# Reading an antibody interface on a TlpA family protein

The surface covered by this antibody Fv combines several loops with stretches of strand and helix, and mixes nonpolar side chains with charged ones. It belongs to a TlpA disulfide reductase family protein from Achromobacter, of which the sequence shown may be a single domain.

Target: MRRLPWTCLALCAATAIASAQPRPVSRPPAGQAWDFSLPALDGGRFVRLASLEGPVLVNFWSRDCPPCVTELPRLQRFADAHPAWTVLLVSTDAPAAATEFARRHDVRLPVLRPGGNVVALMRAAGNRGGALPLTVATR

Starting design: VH: QVQLKQSGPGLVAPSQSLSITCTVSGFPLFLLHISWVRQPPGKGLEWLGVIWTVGITYYNSALKSRLTISKDNSKSQVFLKMNSLQSEDTARYYCASSWYSRPGMDYWGQGTSVTVSA VL: DVLMTQSPLSLPVSLGDQASISCRSSQSLLDSNGDTYLEWYLQKPGQSPKLLIYKVSNRASGVPNRFSGSGSGTDFTLKISRVEAEDLGVYYCFQTLNNLGTFGGGTKLEIK

Here is the predicted structure of the unmutated complex.
């Protein structure tokens, strides 16, 4: 499977996190802890957000969400360009479906499973409507 | 910083299987891609395969039917299994890590010297 | 699969000389995204390989600026502007087009 064309999305990724809110990127409410512990897609380990060093960009997505799919190459370019950030995907799909999608689209980003209540997690980050995609920046 | 420590048998009988474990410390395995590379005595490097952070694997085409790369995130371990070993599989076997967001095998294990009996 | 051919096989030098190592691929390494994943590694005697260059021309962390990579398509070059004793060893190019890796055969940099 060939990689997605990065050059088309480089400009979009560069504007997403620079200094402004150019895209629908949420930040956790001031004074409220936003944290989670979610299992890795391929299993065996829970990953706690607070245990990661530096700023984290968390993207919630589904294979059945076309804007989510078109945003993946942009997120990959952002990760390439900003090594101080950790970029995590949280899939809302069943593990087998998420794995097949990741293979088909050459997803190199780390992927977590949503755990028991992904809607509550998204709401705590300010996503009242539960719409996808949701991208949350921890700083 | 990432450290890779390898373990596994050094001497293997013909037709048997090789199993090597690469234990990762200093950085979470789920943020890394892990590659396997071997080097026969006096010869160059040969890429064997890779496992990405999400568990997807790619293998050297000539060896694909005999190779399995897998991992256990809870133990921070990556495994190489190779079946049906012959004398030409005698080599030093390395694991190496890449950051998920950038190409290049930045950190390498010490290598495991494997001899298929003579 | 992509074959990688290095030349020369052996490159004798005096310390302080410039060295140039060539790597040629059997097909263009330019992928559909406009990226080229071509890397250079140095293996010193008795040691594990060490990454020098990634994506043709980017130096890995801690690699001195006397190392530079260049090239495109099928032809790639690693240059060392002033060879030091610590640079001696075997150099390998490496590519990952279509997520499948291939090393070149190696070039031994050694003292005349």
């Amino acid at each position: 499977m060939r990689r997605l064309p990065w050059t088309c999305l480089a400009l979009c990724a560069a504007t997403a996190i620079a200094s402004a809110q150019p895209r629908p990127v949420s930040r956790p409410p001031a004074g409220q802890a936003w944290d989670f512990s979610l299992p890795a897609l391929d299993g065996g380990r829970f990953v706690r957000l607070a245990s990661l060093e530096g700023p984290v960009l968390v993207n919630f997505w589904s294979r059945d969400c076309p804007p989510c799919v078109t945003e993946l190459p942009r997120l990959q370019r952002f990760a390439d360009a900003h090594p101080a950030w950790t970029v995590l995907l949280v899939s809302t799909d069943a593990p087998a479906a998420a794995t097949e999608f990741a293979r088909r689209h050459d997803v190199r980003l780390p992927v977590l499973r949503p755990g028991g209540n992904v809607v509550a997690l998204m709401r705590a980050a300010g996503n009242r409507g539960g719409a996808l995609p949701l991208t949350v920046a921890t700083r | 910083q990432v450290q890779l420590k390898q373990s596994g048998p050094g001497l293997v009988a013909p037709s048997q299987s090789l199993s090597i474990t690469c234990t990762v410390s200093g950085f979470p395995l789920f943020l890394l891609h892990i590659s396997w590379v071997r080097q026969p005595p006096g010869k160059g490097l040969e890429w064997l395969g890779v496992i990405w952070t999400v568990g997807i694997t790619y293998y050297n085409s000539a060896l694909k039917s005999r190779l399995t790369i897998s991992k256990d995130n809870s133990k921070s371990q990556v495994f190489l299994k190779m079946n049906s070993l012959q004398s030409e599989d005698t080599a030093r076997y390395y694991c190496a890590s890449s950051w998920y967001s950038r190409p290049g095998m930045d950190y390498w294990g010490q290598g495991t010297s494997v001899t298929v009996s003579a | 699969d992509v074959l990688m051919t290095q030349s020369p096989l052996s490159l004798p030098v005096s310390l302080g000389d410039q060295a140039s190592i060539s790597c040629r691929s059997s097909q263009s390494l330019l992928d559909s995204n406009g990226d080229t994943y071509l890397e250079w590694y140095l293996q010193k005697p008795g040691q594990s390989p060490k990454l020098l260059i990634y994506k043709v021309s980017n130096r890995a962390s801690g690699v001195p600026n006397r190392f530079s990579g260049s090239g495109s398509g099928t032809d790639f070059t690693l240059k060392i502007s002033r060879v030091e004793a610590e640079d001696l060893g075997v150099y390998y190019c490496f590519q990952t087009l279509n997520n499948l890796g291939t090393f070149g055969g190696g070039t031994k940099l050694e003292i005349k």

All structures and binding outcomes here came from computational prediction, and none was measured. HC and LC mark the antibody's heavy and light chains, each numbered sequentially, and residues without a chain label belong to the target.

In the starting model, CDR-H1 lay over Val47, Thr86, Leu88 and Pro110. CDR-H2 ran along Ala102, Arg103 and the loop from Asp106 to Val111, while CDR-H3 reached Ala79, Val87, Leu109 and Pro110. The HC framework met the loop from Asp42 to Gly44, and LC Asn99 hydrogen-bonded to Asp106. Each variant was compared with the working design, the best one up to that point.

## 1. HC Phe30Met

The HC Phe30Met variant was predicted to bind far worse than the starting design. In CDR-H1, the phenylalanine had packed against Val47, Leu88 and Pro110. Methionine kept Val47 and Pro110 but traded Leu88 for Ala40. Both side chains are nonpolar, so shape probably mattered: a flexible chain offers less broad packing surface than a rigid ring. HC Phe30 stayed.

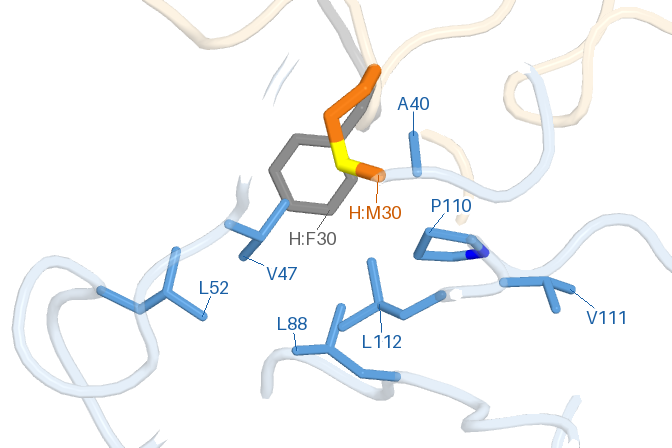
HC Phe30Met near Ala40, Val47, Leu88 and Pro110, with the old side chain gray, the new one orange and target residues blue. Throughout, dashed lines are the polar contacts of just the one model drawn; the text counts only contacts that most of the models share.

## 2. HC Trp52Arg

With HC Trp52Arg in CDR-H2, the Fv was predicted to bind better. Tryptophan had rested against Asp106, Val107 and Arg108, whereas arginine sat close to the like charge of Arg108. Elsewhere, HC Ser101 gained a backbone hydrogen bond to Gln76. Arginines can stack despite their charge, and the nearby Asp106 might have eased the repulsion, but the contacts did not clearly explain the gain. This variant became the working design.

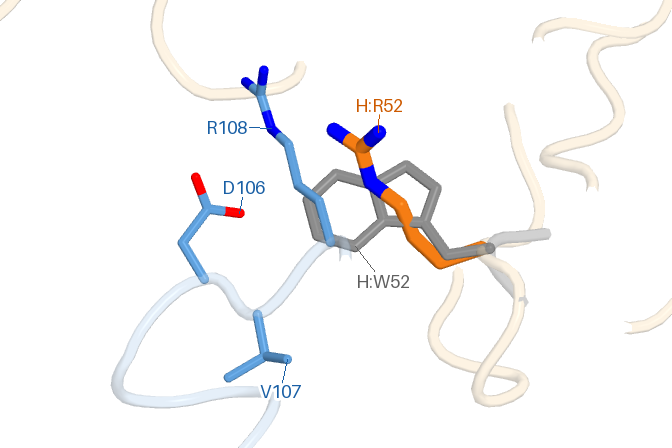
HC Trp52Arg beside Asp106, Val107 and Arg108.

## 3. HC Ser101Leu

Predicted binding was far worse after HC Ser101Leu. This CDR-H3 serine had sat against a helix, touching Ala79 and making the backbone hydrogen bond to Gln76. The variant could not be placed reliably on the target, so leucine's contacts were unknown. A bulky, branched side chain may not have fitted so close to the helix. The edit was dropped.

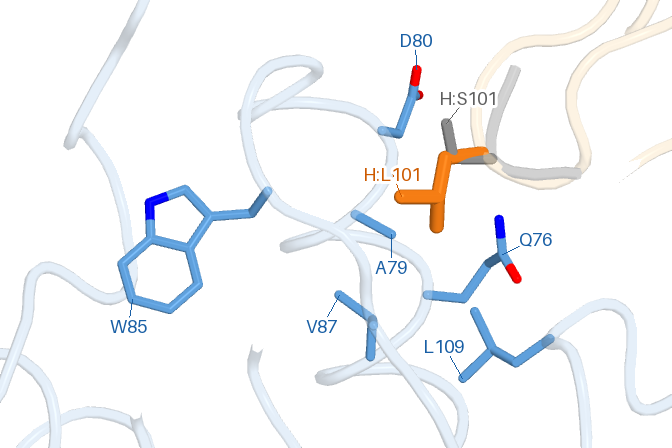
HC Ser101Leu, laid onto the earlier design's pose, near Gln76, Ala79 and Asp80.

## 4. HC Phe30Tyr

HC Phe30Tyr gave a variant predicted to bind far worse. In the working design, the ring touched Arg45, Val47 and Pro110. Tyrosine held the first two but lost Pro110, the antibody shifted on the target, and HC Asn73 no longer packed against Gly44. Tyrosine adds only a hydroxyl, which suggested that this largely nonpolar site had little room for an extra polar group. Phenylalanine was retained.

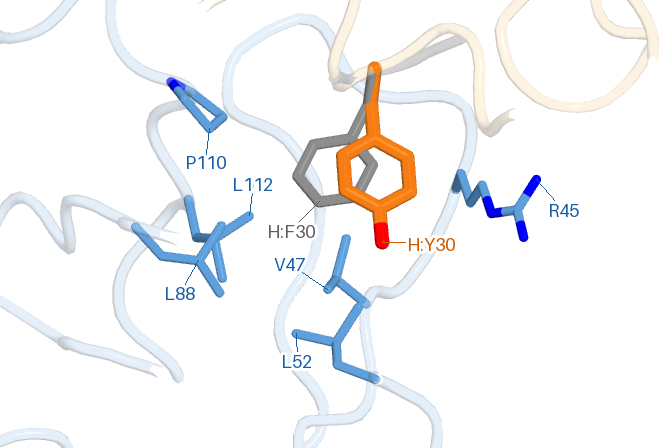
HC Phe30Tyr near Arg45, Val47, Leu88 and Pro110.

## 5. HC Tyr100Asn

For HC Tyr100Asn, the prediction was worse binding. The CDR-H3 tyrosine had done two jobs, packing against Leu109 and Pro110 and hydrogen-bonding to the backbone of Val87. The shorter asparagine touched only Ala79, and HC Ser101 lost its contacts with Gln76 and Ala79.

New contacts did appear: HC Phe30 reached Leu112, and HC Trp99 packed against Thr86 and hydrogen-bonded to the backbone of Pro83. They apparently could not replace a ring with a polar tip, and the working design was unchanged.

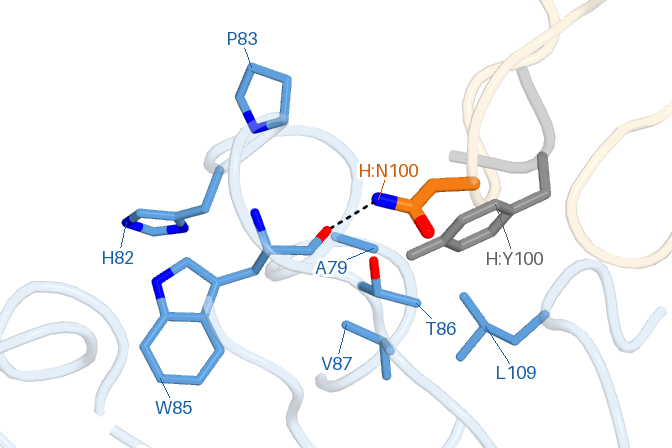
HC Tyr100Asn near Ala79, Val87 and Leu109.

## 6. HC Phe30Met with HC Arg52

Made this time alongside HC Arg52, HC Phe30Met was again predicted to bind far worse. Methionine touched Ala40, Val47 and Pro110, giving up phenylalanine's contact with Arg45. The packing of HC Asn73 against Gly44 and the bond from HC Ser101 to Gln76 also disappeared. The same outcome in two backgrounds strengthened the inference that nonpolar character alone was insufficient here. The edit was discarded.

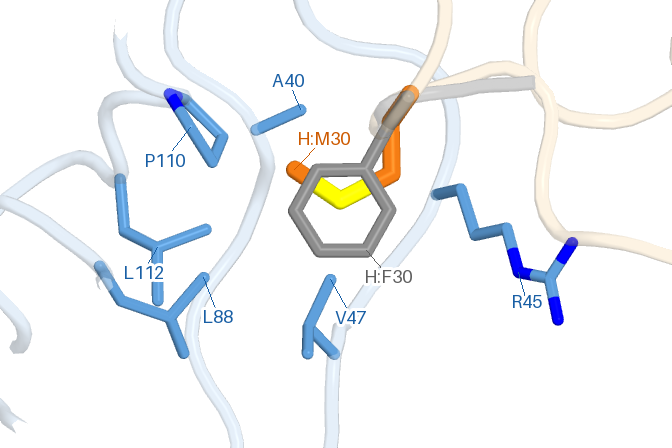
HC Phe30Met near Ala40, Arg45, Val47 and Pro110.

## 7. HC Ile56Val

HC Ile56Val left predicted binding about the same. Isoleucine in CDR-H2 had leaned on Ala102 and Arg103 of a helix, and valine, one carbon smaller, reached only Arg103. The bond between HC Ser101 and Gln76 was lost too, so neither it nor the Ala102 contact seemed essential. With nothing gained, isoleucine remained.

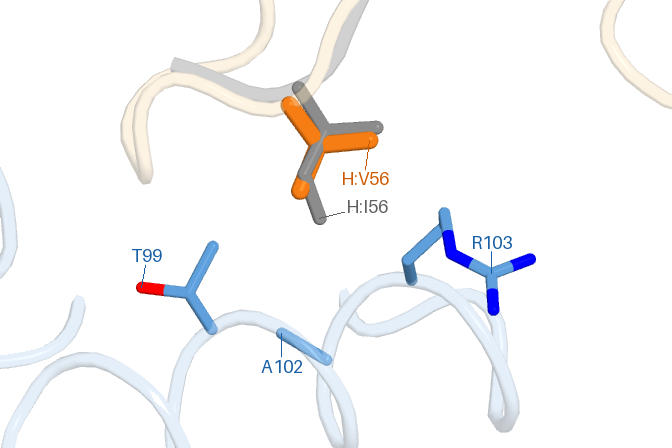
HC Ile56Val beside Thr99, Ala102 and Arg103.

## 8. HC Trp99Leu

The Fv carrying HC Trp99Leu was predicted to bind better. Neither tryptophan nor leucine made a consistent target contact from this CDR-H3 position. The one addition lay elsewhere, where HC Ile56 now touched the target's Thr99. A smaller residue next to HC Tyr100 may have let the loop settle more favorably, though the contacts did not establish a cause. The working design now carried both HC Arg52 and HC Leu99.

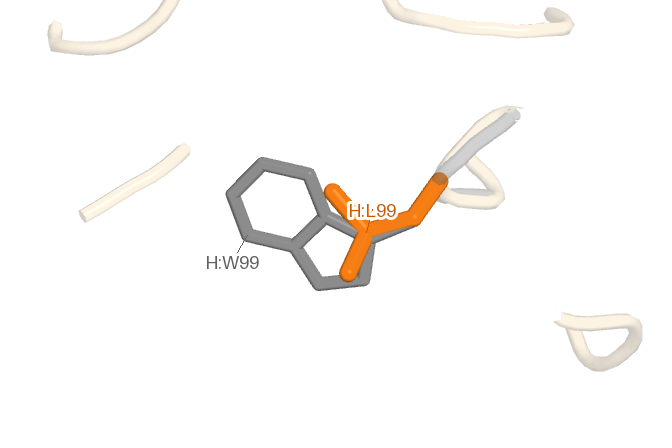
HC Trp99Leu, with no target residue close enough to be drawn.

## 9. HC Thr53Asp

Far worse binding was predicted for HC Thr53Asp. The CDR-H2 threonine had only grazed Asp42, Arg108, Leu109 and Pro110. Aspartate packed against Pro110 and hydrogen-bonded to the backbone of Val111, while HC Arg52 gained a salt bridge with Asp106.

In exchange, HC Phe30 lost Leu88, HC Ile56 lost Thr99, and HC Asn73 lost its hydrogen bond to the Gly43 backbone. Fitting a charged group against this mostly nonpolar stretch may have disturbed the surrounding interface by more than the new bonds repaid. Threonine was kept.

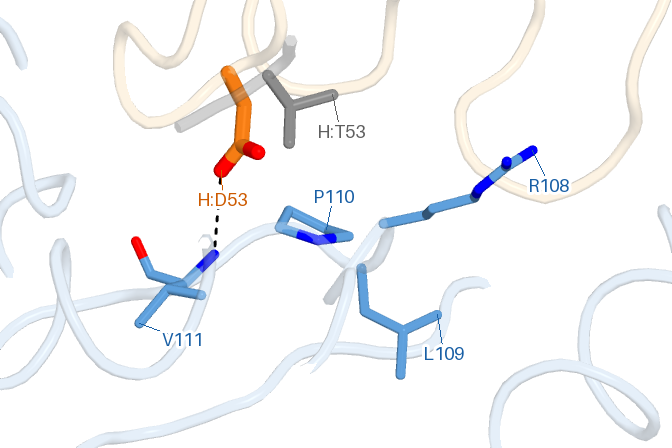
HC Thr53Asp beside Arg108, Leu109, Pro110 and Val111.

## 10. HC Thr53Phe

HC Thr53Phe was predicted to bind far worse as well. Threonine's light contacts might have looked like space waiting to be filled, yet with phenylalanine no dependable binding arrangement emerged. Taken with the aspartate result, this suggested a confined position suited to a small, uncharged residue. The edit was not carried forward.

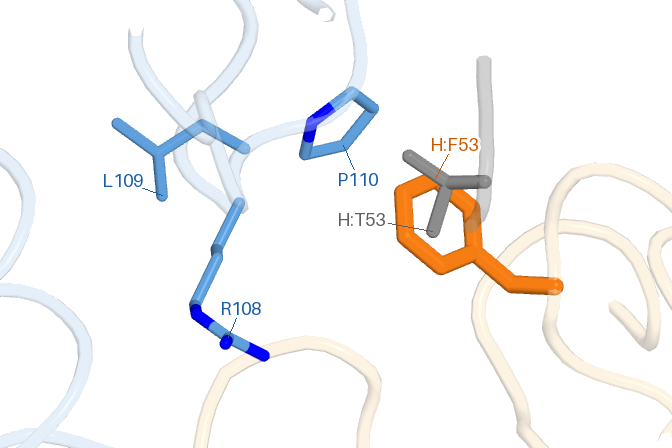
HC Thr53Phe beside Arg108, Leu109 and Pro110.

## 11. HC Ile56Leu

The HC Ile56Leu variant was predicted to bind about as well as the working design. Leucine covered Thr99, Ala102 and Arg103, just as isoleucine had. The two have the same size and differ in branching, a distinction this helix face appeared to tolerate. HC Ile56 stayed in place.

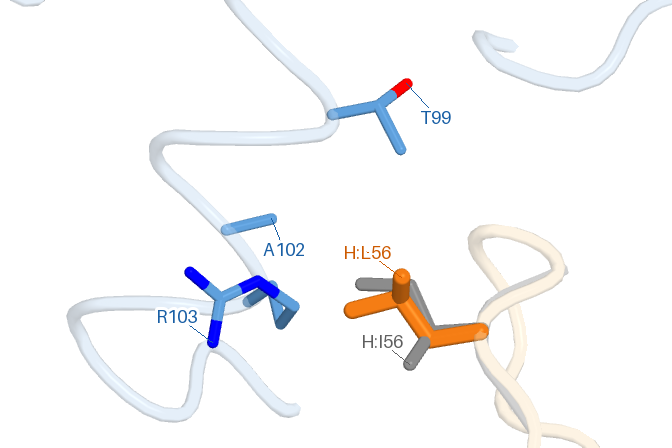
HC Ile56Leu beside Thr99, Ala102 and Arg103.

## 12. HC Arg52Asp

Reversing a charge with HC Arg52Asp made predicted binding far worse. Arginine had packed against Arg108 despite their shared charge. Aspartate formed no salt bridge with Arg108 and merely brushed Val107, while the contacts of HC Asn73 with Gly44 and HC Ser101 with Gln76 were lost.

Tryptophan and arginine had both reached Arg108, so length probably counted for more than an opposite charge. Aspartate may also have been unfavorable near Asp106. HC Arg52 was retained.

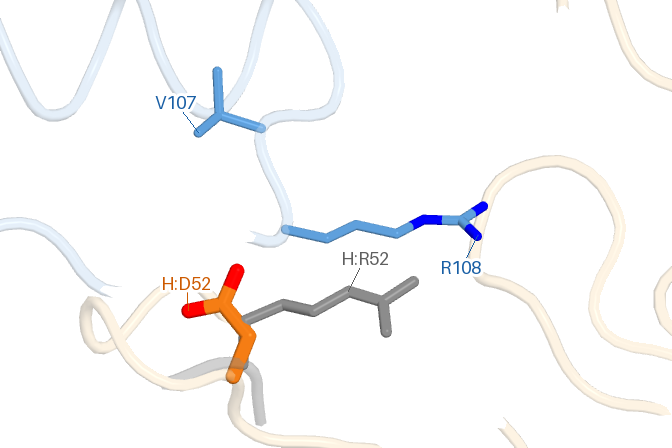
HC Arg52Asp near Val107 and Arg108.

## 13. HC Ile56Phe

With HC Ile56Phe, the antibody was predicted to bind worse. The ring touched the same Thr99, Ala102 and Arg103 as isoleucine, but nearby HC Val54 lost its packing against Leu41. Since valine and leucine had been tolerated, the larger ring may have nudged CDR-H2 out of its best fit. The edit was set aside.

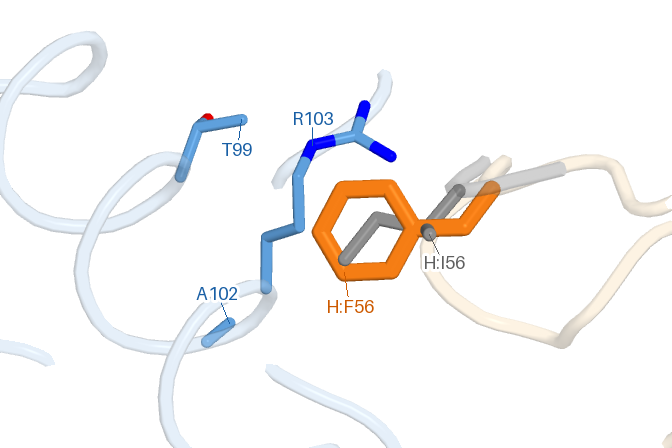
HC Ile56Phe beside Thr99, Ala102 and Arg103.

## 14. HC Phe30Gln

HC Phe30Gln led to a prediction of far worse binding. In the working design, phenylalanine packed against Val47, Leu88, Pro110 and Leu112. Glutamine kept only Val47 of these, adding Ala40 and a hydrogen bond to the Arg45 backbone. HC Asn73 lost its packing against Gly44, HC Ser74 its backbone bond to Gly44, and LC Asn99 its hydrogen bond to Arg108. The new polar bond was probably a poor substitute for a ring seated in a nonpolar patch, and HC Phe30 remained.

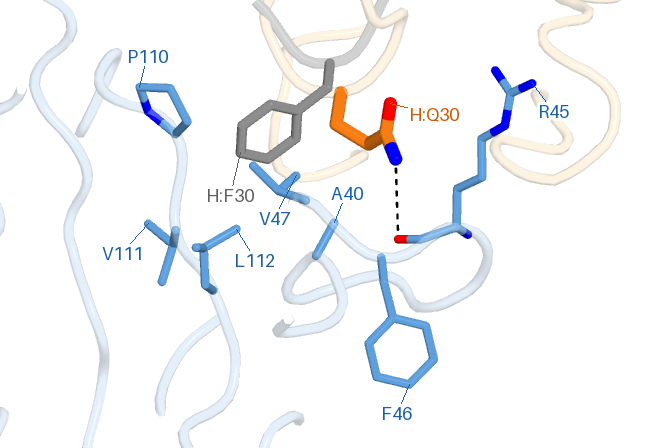
HC Phe30Gln near Ala40, Arg45, Val47, Pro110 and Leu112.

## What this target wants from a binder

The best design overall combined HC Trp52Arg with HC Trp99Leu. Its interface was modelled with confidence, and it was predicted to bind far better than the start.

Final design: VH: QVQLKQSGPGLVAPSQSLSITCTVSGFPLFLLHISWVRQPPGKGLEWLGVIRTVGITYYNSALKSRLTISKDNSKSQVFLKMNSLQSEDTARYYCASSLYSRPGMDYWGQGTSVTVSA VL: DVLMTQSPLSLPVSLGDQASISCRSSQSLLDSNGDTYLEWYLQKPGQSPKLLIYKVSNRASGVPNRFSGSGSGTDFTLKISRVEAEDLGVYYCFQTLNNLGTFGGGTKLEIK

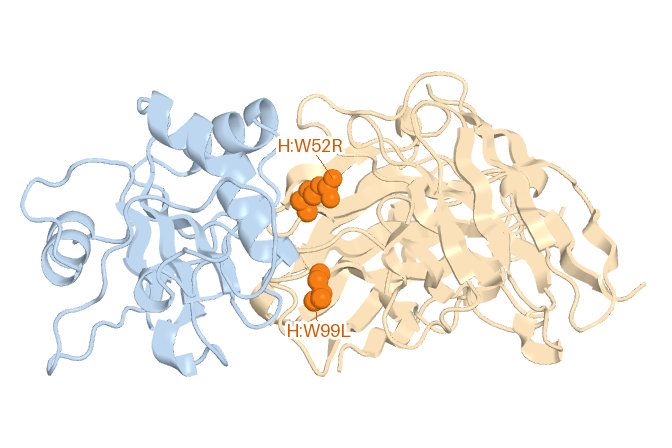
The whole final complex, with the target pale blue, the binder pale orange and the side chains that differ from the start as orange spheres.

The predictions favored an interface built around Pro110 and its neighbors. HC position 30 did best with phenylalanine against Val47, Leu88, Pro110 and Leu112, and HC position 100 with tyrosine, which joined nonpolar packing to a hydrogen bond with the Val87 backbone. HC position 52 favored a long side chain reaching Arg108, with arginine the best tried. A branched aliphatic residue suited HC position 56, small uncharged residues suited HC positions 53 and 101, and leucine was preferred to tryptophan at HC position 99.

Polar contacts surrounded this core in the final model, though their antibody residues were never edited. HC Lys71 paired with Asp42, HC Asn73 and HC Ser74 held the loop from Asp42 to Gly44, LC Lys55 paired with Asp80, and LC Asn99 hydrogen-bonded to Asp106 and Arg108.

The predictions argued against methionine, tyrosine or glutamine at HC position 30, asparagine at HC position 100, aspartate at HC positions 52 and 53, and added bulk at HC positions 53, 56 and 101. They also discouraged giving up established packing for a new hydrogen bond or salt bridge.